Designing a nanobody against a DUF3224 domain-containing protein

The target is the DUF3224 domain-containing protein from Jaapia argillacea MUCL 33604.

Target sequence: MPSIYTSTVMNKWDEDQTIEDTPRVTPAHAIFDLPEVKGKTATELIMSHLPDGNAAYVYAETITAEDFDGKKGSFIVQGSGIWDGKEHKATGTFEVVEGSGTGELKGIKGKGFSENTPKHGYRFEVTF

Starting nanobody, numbered sequentially along its chain: EVQLVESGGGLVQAGGSLRLSCVASGIIIKDHLIAWYRQPPGNERDWVATIFVRNKNYADSVKGRFTVSRDNAKNTLYLQMNSLEPEDTATYYCWDYFTDIWGQGTLVTVSS

Here is the predicted structure of the unmutated complex.
């Protein structure tokens, strides 16, 4: 099954530091670079931090890319995941928000996954 | 270029204390998830402690004895190790999750 992959490289992480207790809920803003699609995210997360160092999160993010399977444009995904605080791995799933595609990505729909092999990244299963 | 450089290792008697440093360049350490790992002689590299934003997390074997902290002005991560045991003998590494860069390591030897 053909799929599109990009690693995610953290550019910025800005999380609310005013709440110290665990468990806690904190908002975060992040930017990830997406080298394999020549792109970036603008990501809004709600983090649920647990006392054992694990976390669960939900997010929405705009992905802007110059080379998403040869196409230029943007789209929005919404997803959720878990953070393994001992193995330092994030895994999860997301869906494309239908109607969010721009440029050559108009009509994009489908889903994707956060993976850790070889590095943390996204694998998209989408149609146009 | 991202670099992490550990220092502060050495020989210490059981029950003693050491403070390790990890100086970062090429990243702003306060925005990154940084962890300490250790590799005992002849063994696998084990997780020790992590700091991310205000979150600190420790392996069970070091809870209550080790404290991770950082000095943002010096872009430096610290590991304060108290009540050291011979089993704490290892090369200690710092690691940045987001860049996947490791330091060169600093050797801690705890004698009985």
């Amino acid at each position: 099954m053909p799929s599109i992959y990009t690693s995610t490289v953290m550019n910025k992480w800005d999380e609310d530091q005013t709440i110290e207790d665990t468990p806690r809920v904190t908002p975060a803003h992040a930017i990830f670079d997406l080298p394999e699609v020549k792109g970036k995210t603008a990501t809004e997360l709600i983090m649920s931090h647990l006392p054992d160092g694990n976390a669960a999160y939900v997010y929405a993010e705009t992905i802007t890319a110059e080379d998403f399977d040869g196409k230029k444009g943007s789209f929005i995904v919404q997803g959720s995941g878990i953070w393994d605080g001992k193995e330092h791995k994030a895994t999860g799933t997301f869906e494309v928000v239908e109607g969010s595609g721009t440029g050559e990505l108009k009509g994009i729909k489908g889903k994707g996954f956060s993976e850790n092999t070889p590095k943390h990244g996204y694998r998209f299963e989408v149609t146009f | 270029e991202v670099q992490l450089v550990e220092s502060g290792g050495g020989l210490v008697q059981a029950g003693g204390s050491l403070r390790l440093s990890c100086v970062a360049s090429g990243i702003i350490i306060k925005d990154h998830l940084i962890a300490w790992y250790r590799q005992p002689p002849g063994n696998e590299r084990d997780w020790v402690a992590t700091i991310f934003v205000r979150n600190k997390n420790y392996a069970d074997s070091v809870k209550g004895r080790f404290t991770v902290s950082r000095d943002n002005a010096k872009n430096t991560l610290y590991l304060q190790m108290n009540s050291l045991e011979p089993e704490d003998t290892a090369t200690y590494y710092c690691w940045d999750y987001f860049t996947d860069i490791w330091g060169q390591g600093t050797l801690v030897t705890v004698s009985s």

Nothing here is measured at the bench; every structure and every outcome is a computed prediction.

1. True or false: L33D, A35N and F98Y together strengthen binding? Result: False; predicted binding gets weaker. In the starting binder, CDR1 residue Leu33 rests on target Trp83, Ala35 grazes target His88, and CDR3 residue Phe98 lies against target Met10. The variant has no reliable pose. Putting a charge against a tryptophan may be costly, but the three swaps cannot be judged separately.

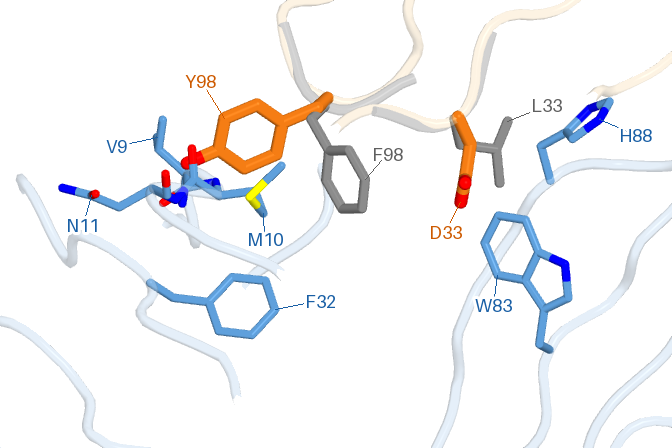
F98Y and L33D laid onto the earlier pose near target Met10, Trp83 and His88, with old side chains gray, new ones orange and target residues blue. These views use one predicted model apiece and draw its polar contacts as dashes; the discussion ignores those that don't recur across predictions.

2. Do A35T, F52S and N55S leave the binder better or worse than the running best? Result: Worse, by prediction. Besides enlarging Ala35, this design shortens two CDR2 residues: Phe52, which meets target Trp13, and Asn55, which hydrogen-bonds to target Arg24 and His49. Serines may not reach those partners, though the new complex is too uncertain to tell.

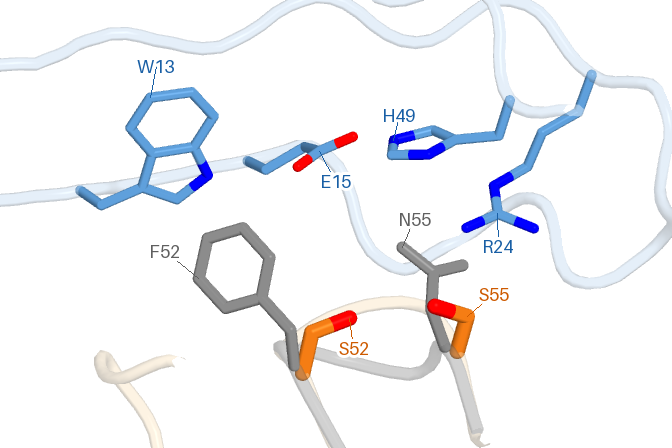
N55S and F52S laid onto the earlier pose, with target Trp13, Arg24 and His49.

3. Would the F52Y, N57R, W95S variant be a stronger or a weaker candidate? Result: Weaker, the prediction suggests. Binder Phe52, Asn57 and Trp95 start out against target Trp13, Gly53 and His88, respectively, and their replacements cannot be placed with confidence. Losing the broad tryptophan ring is one plausible cause among the three changes.

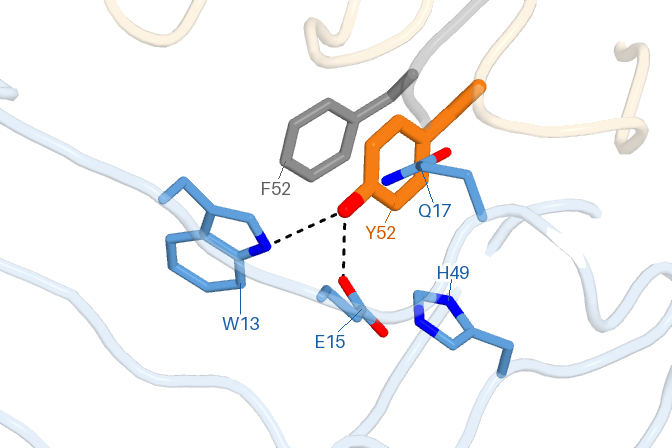
F52Y with target Trp13, Glu15, Gln17 and His49.

4. Should A35F be considered a gain-of-binding variant? Result: No, it is predicted to lose binding. Binder Ala35 only brushes target His88, so a ring might seem to offer more contact. Yet no dependable pose emerges, perhaps because there is too little room for phenylalanine.

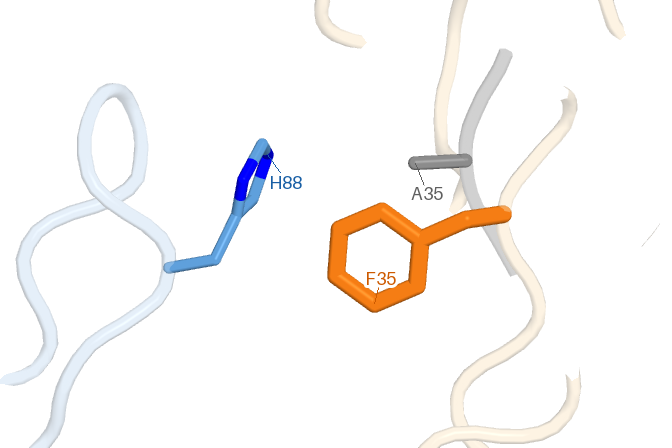
A35F with target His88.

5. True or false: F98L strengthens binding? Result: False; computed binding weakens, and the starting design remains the running best. Binder Phe98 leans on target Met10, whereas the leucine variant has no trustworthy placement. Both side chains are hydrophobic, so that property alone seems insufficient here.

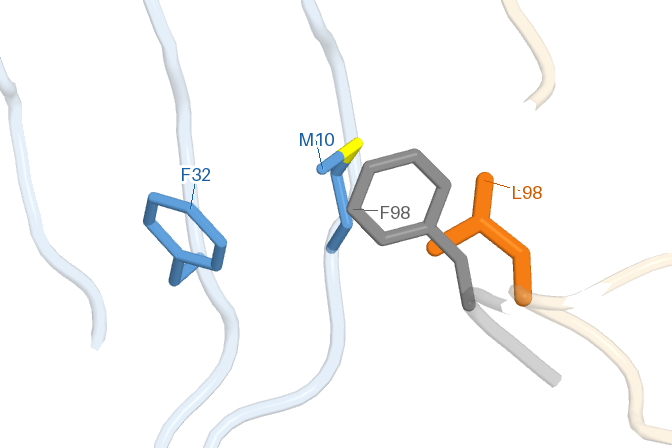
F98L with target Met10 and Phe32.

6. Does N55D leave binding better or worse than the running best? Result: Better, as modelled, and the swap is carried forward. Binder Asn55 hydrogen-bonds to target Arg24 and His49. Aspartate keeps the histidine bond and makes a salt bridge with the arginine. Adding a complementary charge at nearly the same size probably explains the gain, even though binder Tyr97 loses its contact with target His88.

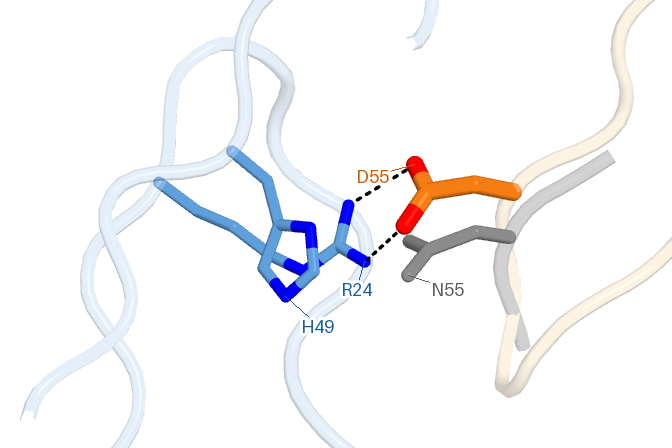
N55D with target Arg24 and His49.

7. Would N57L make a stronger or a weaker candidate? Result: Neither; predicted binding seems equivalent, so the swap is not kept. In the running best, binder Asn57 skims target Asp52, Gly53, Gly85 and Lys86. Leucine settles against both glycines, and binder Leu33 gains contact with target His88. More contact does not automatically make a better design.

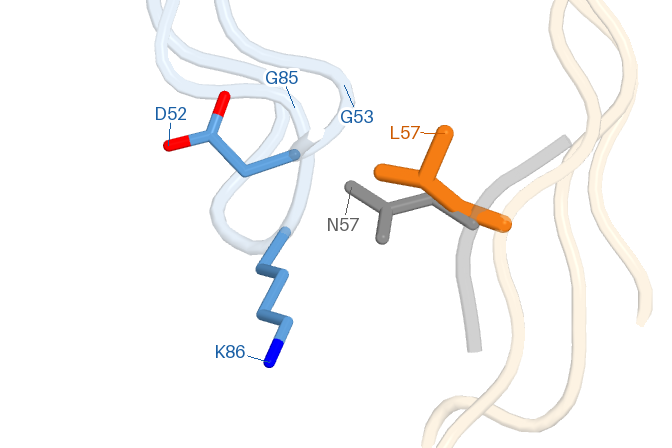
N57L with target Asp52, Gly53, Gly85 and Lys86.

8. Should D100L count as a gain-of-binding variant? Result: No, the predicted loss is large. Asp100, in the binder's CDR3, forms a salt bridge with Lys119 on a target loop. Leucine cannot pair with that charge, and the variant finds no convincing pose, suggesting that the bridge helps anchor the binder.

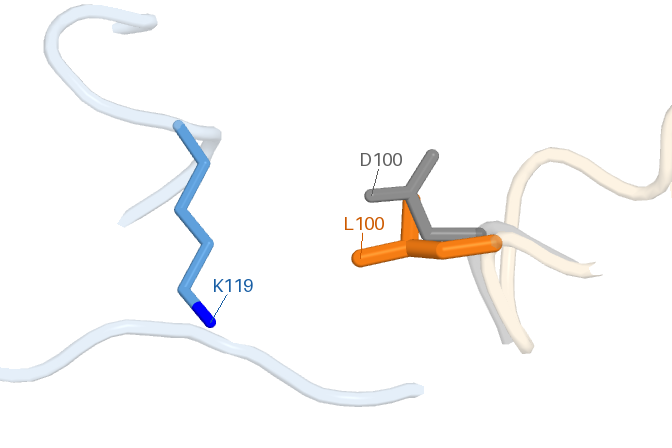
D100L with target Lys119.

9. True or false: D31S strengthens binding? Result: False; binding is expected to weaken. Asp31, in the binder's CDR1, lightly touches target Trp13 and Gln17. Serine retains only the touch on the tryptophan, while binder Tyr97 regains target His88. These small shifts do not readily explain the loss.

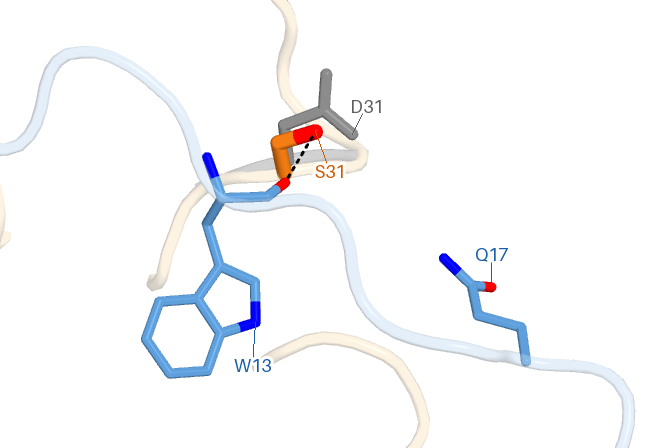
D31S with target Trp13 and Gln17.

10. Does R54L leave the binder better or worse off? Result: Neither; modelled binding looks about equal, and the N55D design stays the running best. Binder Arg54 lies along target Gln17 and Glu20, hydrogen-bonding to the former's backbone and forming a salt bridge with the latter. Leucine gives up both bonds but rests on those residues and target Arg24, while binder Tyr97 regains target His88. Packing apparently compensates for the lost polar interactions.

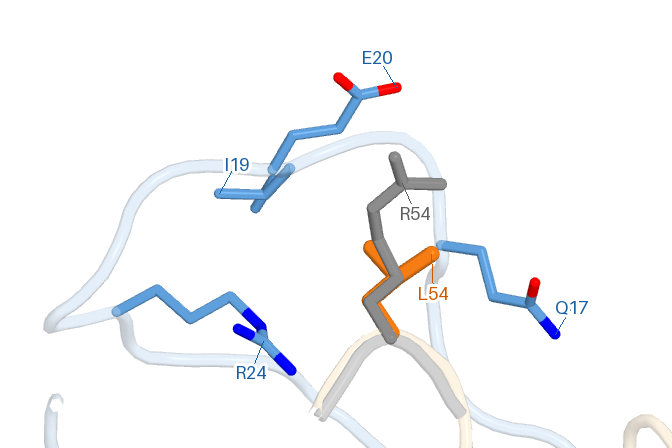
R54L with target Gln17, Ile19, Glu20 and Arg24.

11. Would the V53L, R54I, N57H variant be a stronger or a weaker candidate? Result: Stronger, by prediction, and all three CDR2 swaps join N55D in the running best. Binder Leu53 keeps valine's contact with target Gln17 but drops target Glu15. Binder Ile54 trades arginine's polar bonds for packing across target Gln17, Glu20 and Arg24, and binder His57 sits against target Gly53, which asparagine only skimmed. The loop may fit more snugly, but no single swap can claim the credit.

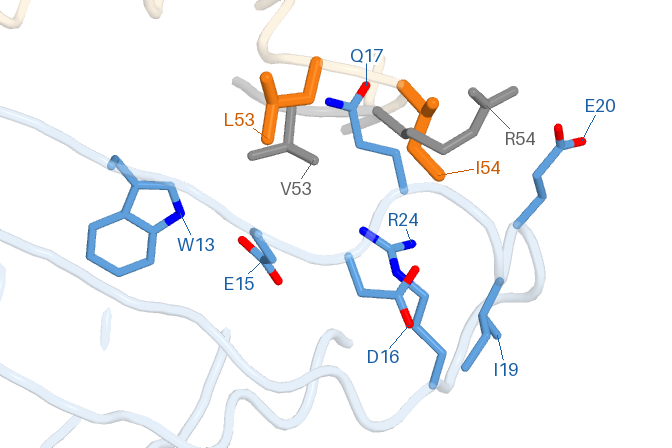
R54I and V53L with target Glu15, Gln17, Glu20 and Arg24.

12. Should I54E be considered a gain-of-binding variant? Result: No, computed binding falls sharply. Binder Ile54 spans target Gln17, Glu20 and Arg24, while glutamate keeps only the glutamine. No salt bridge to the arginine appears, and repulsion from target Glu20 is a likely explanation for the loss.

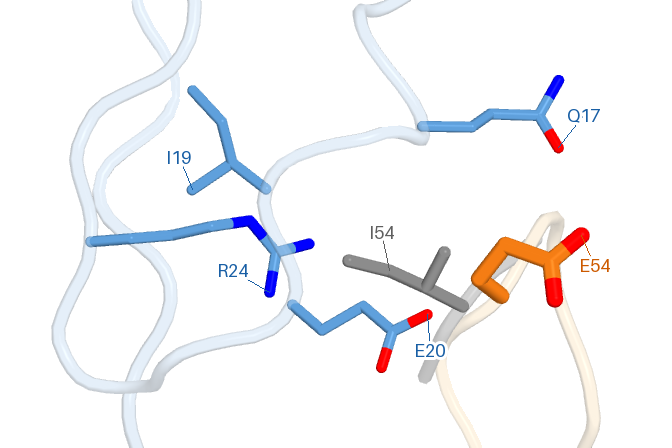
I54E with target Gln17, Ile19, Glu20 and Arg24.

13. True or false: L53A, I54L and H57N together strengthen binding? Result: False; predicted binding gets much weaker. Binder Ala53 still meets target Gln17, but binder Leu54 loses target Arg24, and binder Asn57 returns to glancing contacts around target Gly53. A regained hydrogen bond from binder Asp55 to target His49 does not rescue the design. Looser packing across CDR2 may be responsible.

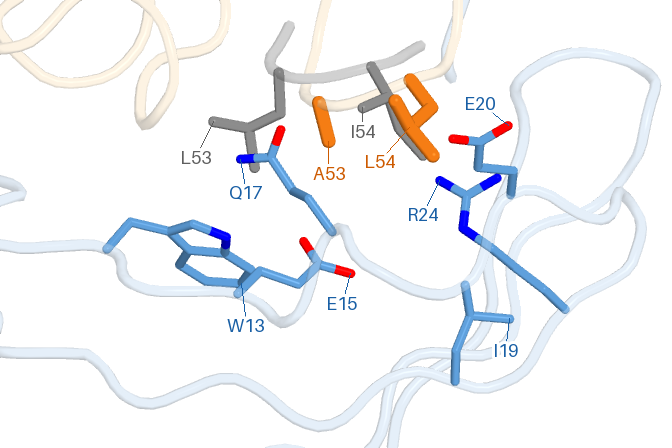
I54L and L53A with target Gln17, Glu20 and Arg24.

14. Does Y97V leave binding better or worse than the running best? Result: Far worse, as computed. Tyr97, in the binder's CDR3, lies against target Trp83 and His88, whereas valine reaches only the histidine. A short, branched side chain probably cannot cover this aromatic patch as a broad ring does.

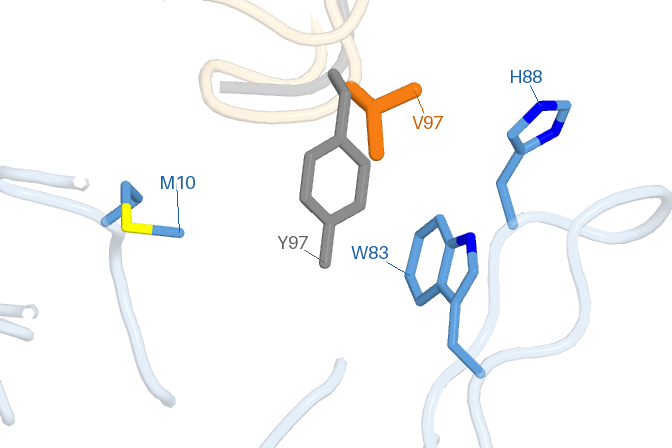
Y97V with target Met10, Trp83 and His88.

15. Would A35G make a stronger or a weaker candidate? Result: Much weaker, the prediction suggests. Binder Ala35 grazes target His88, and glycine makes no lasting target contact. So faint a contact hardly explains so large a loss. Glycine may loosen the backbone or leave a cavity; since phenylalanine also fares poorly, the position seems to have a narrow size preference.

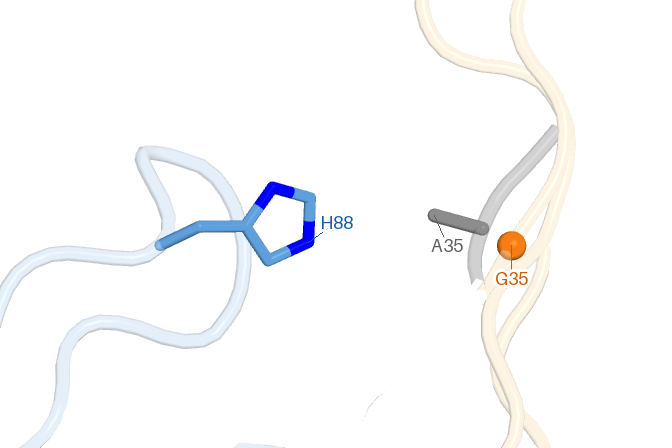
A35G with target His88.

16. Should the L33F, A35M, F98I design count as a gain-of-binding variant? Result: No, it is expected to lose heavily. Binder Leu33, Ala35 and Phe98 face target Trp83, His88 and Met10, respectively, and after the swaps no credible pose remains. All three replacements are hydrophobic, so shape may be the trouble, though we cannot say at which position.

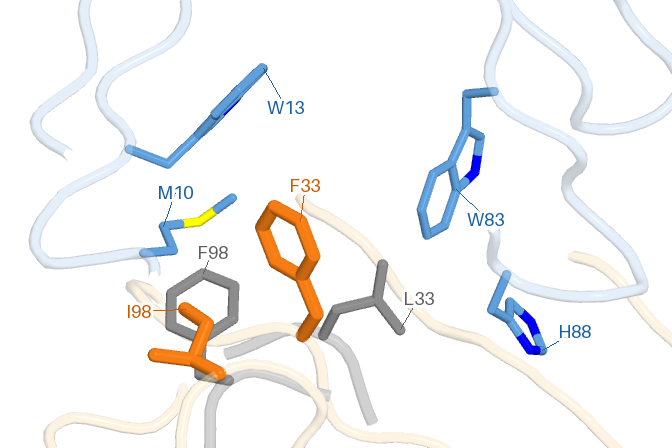
L33F and F98I with target Met10, Trp13, Trp83 and His88.

17. True or false: F98N strengthens binding? Result: True, predicted binding improves greatly, and the swap enters the running best. Like phenylalanine, binder Asn98 rests on target Met10, but it also hydrogen-bonds to that residue's backbone. Binder Phe52 and Tyr97 now reach the same methionine, and binder framework residue Lys63 gains a salt bridge with target Asp52. The amide's bond, which neither phenylalanine nor leucine can supply, may help seat the whole interface.

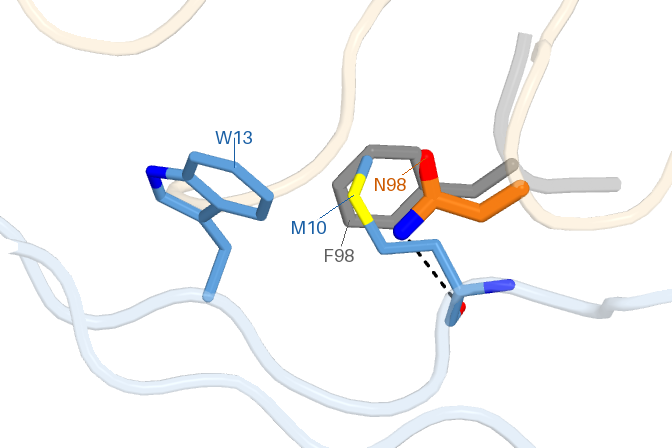
F98N with target Met10 and Trp13.

18. Does F52G leave the binder better or worse off? Result: Far worse, as modelled. Binder Phe52 now spans target Met10 and Trp13. Glycine removes the entire side chain, and the binder can no longer be placed reliably. Lost hydrophobic contact and a floppier CDR2 could both contribute.

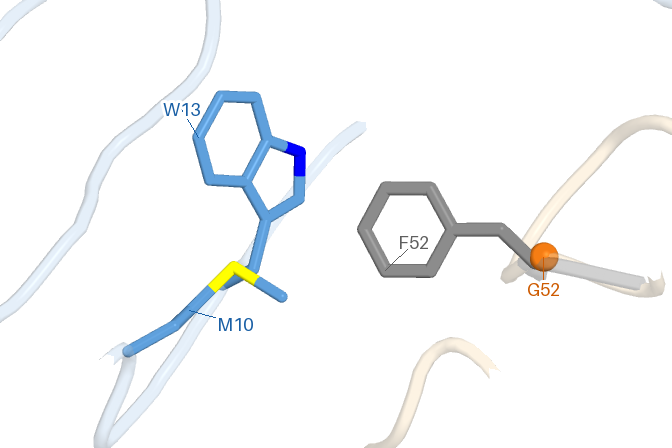
F52G laid onto the earlier pose, with target Met10 and Trp13.

19. Would the F52Y, I54Y, Y97H variant be a stronger or a weaker candidate? Result: Much weaker, by prediction. Before the swaps, binder Phe52 contacts target Met10 and Trp13, binder Ile54 meets target Gln17 and Glu20, and binder Tyr97 covers target Met10 and Trp83. Added bulk or polarity may disturb these fits, but the pose is uncertain and no swap is isolated.

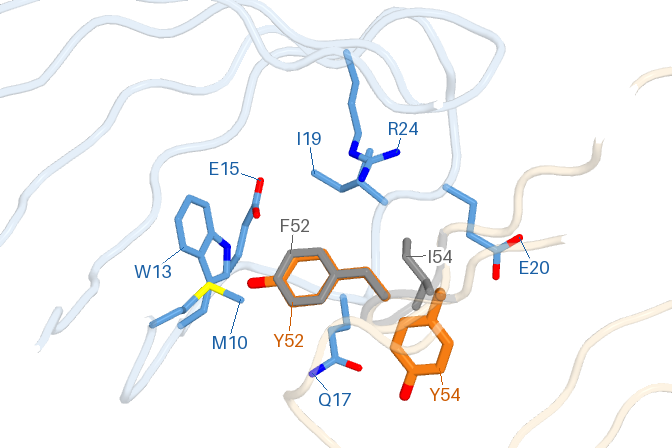
I54Y and F52Y laid onto the earlier pose, with target Met10, Trp13, Gln17 and Glu20.

The overall best is design 17, carrying V53L, R54I, N55D, N57H and F98N. Its interface is modelled with confidence, and it is predicted to bind far better than the starting nanobody.

Final sequence: EVQLVESGGGLVQAGGSLRLSCVASGIIIKDHLIAWYRQPPGNERDWVATIFLIDKHYADSVKGRFTVSRDNAKNTLYLQMNSLEPEDTATYYCWDYNTDIWGQGTLVTVSS

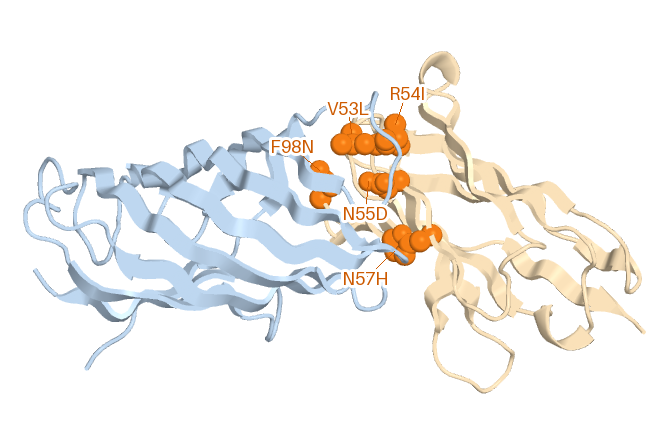
The whole final complex, with the target pale blue, the binder pale orange and side chains that differ from the start as orange spheres.

So what does this target want from a binder? Around target Met10, Trp13 and Trp83, the predictions favor aromatic rings at binder positions 52 and 97, with an asparagine at 98 that can bond to the target backbone. Binder Leu33 adds contact with target Trp83, while binder Tyr37, Trp47, Thr50 and Trp95 surround target His88, although none of these is tested alone.

The predictions also favor acidic side chains at binder positions 55 and 100, opposite target Arg24 and Lys119, and keeping binder Asp31, for less clear reasons. In CDR2 they prefer Leu53, Ile54 and His57 as a set: the aliphatic pair lies along the target's Gln17 and Glu20 loop, and the histidine ends up against target Asp52 and Gly53, hydrogen-bonded to the backbone of target Gly85.

They disfavor glutamate at binder position 54, stripping the rings from 52 or 97, leucine at 98 or 100, and replacing the small Ala35 with either glycine or a bulky ring.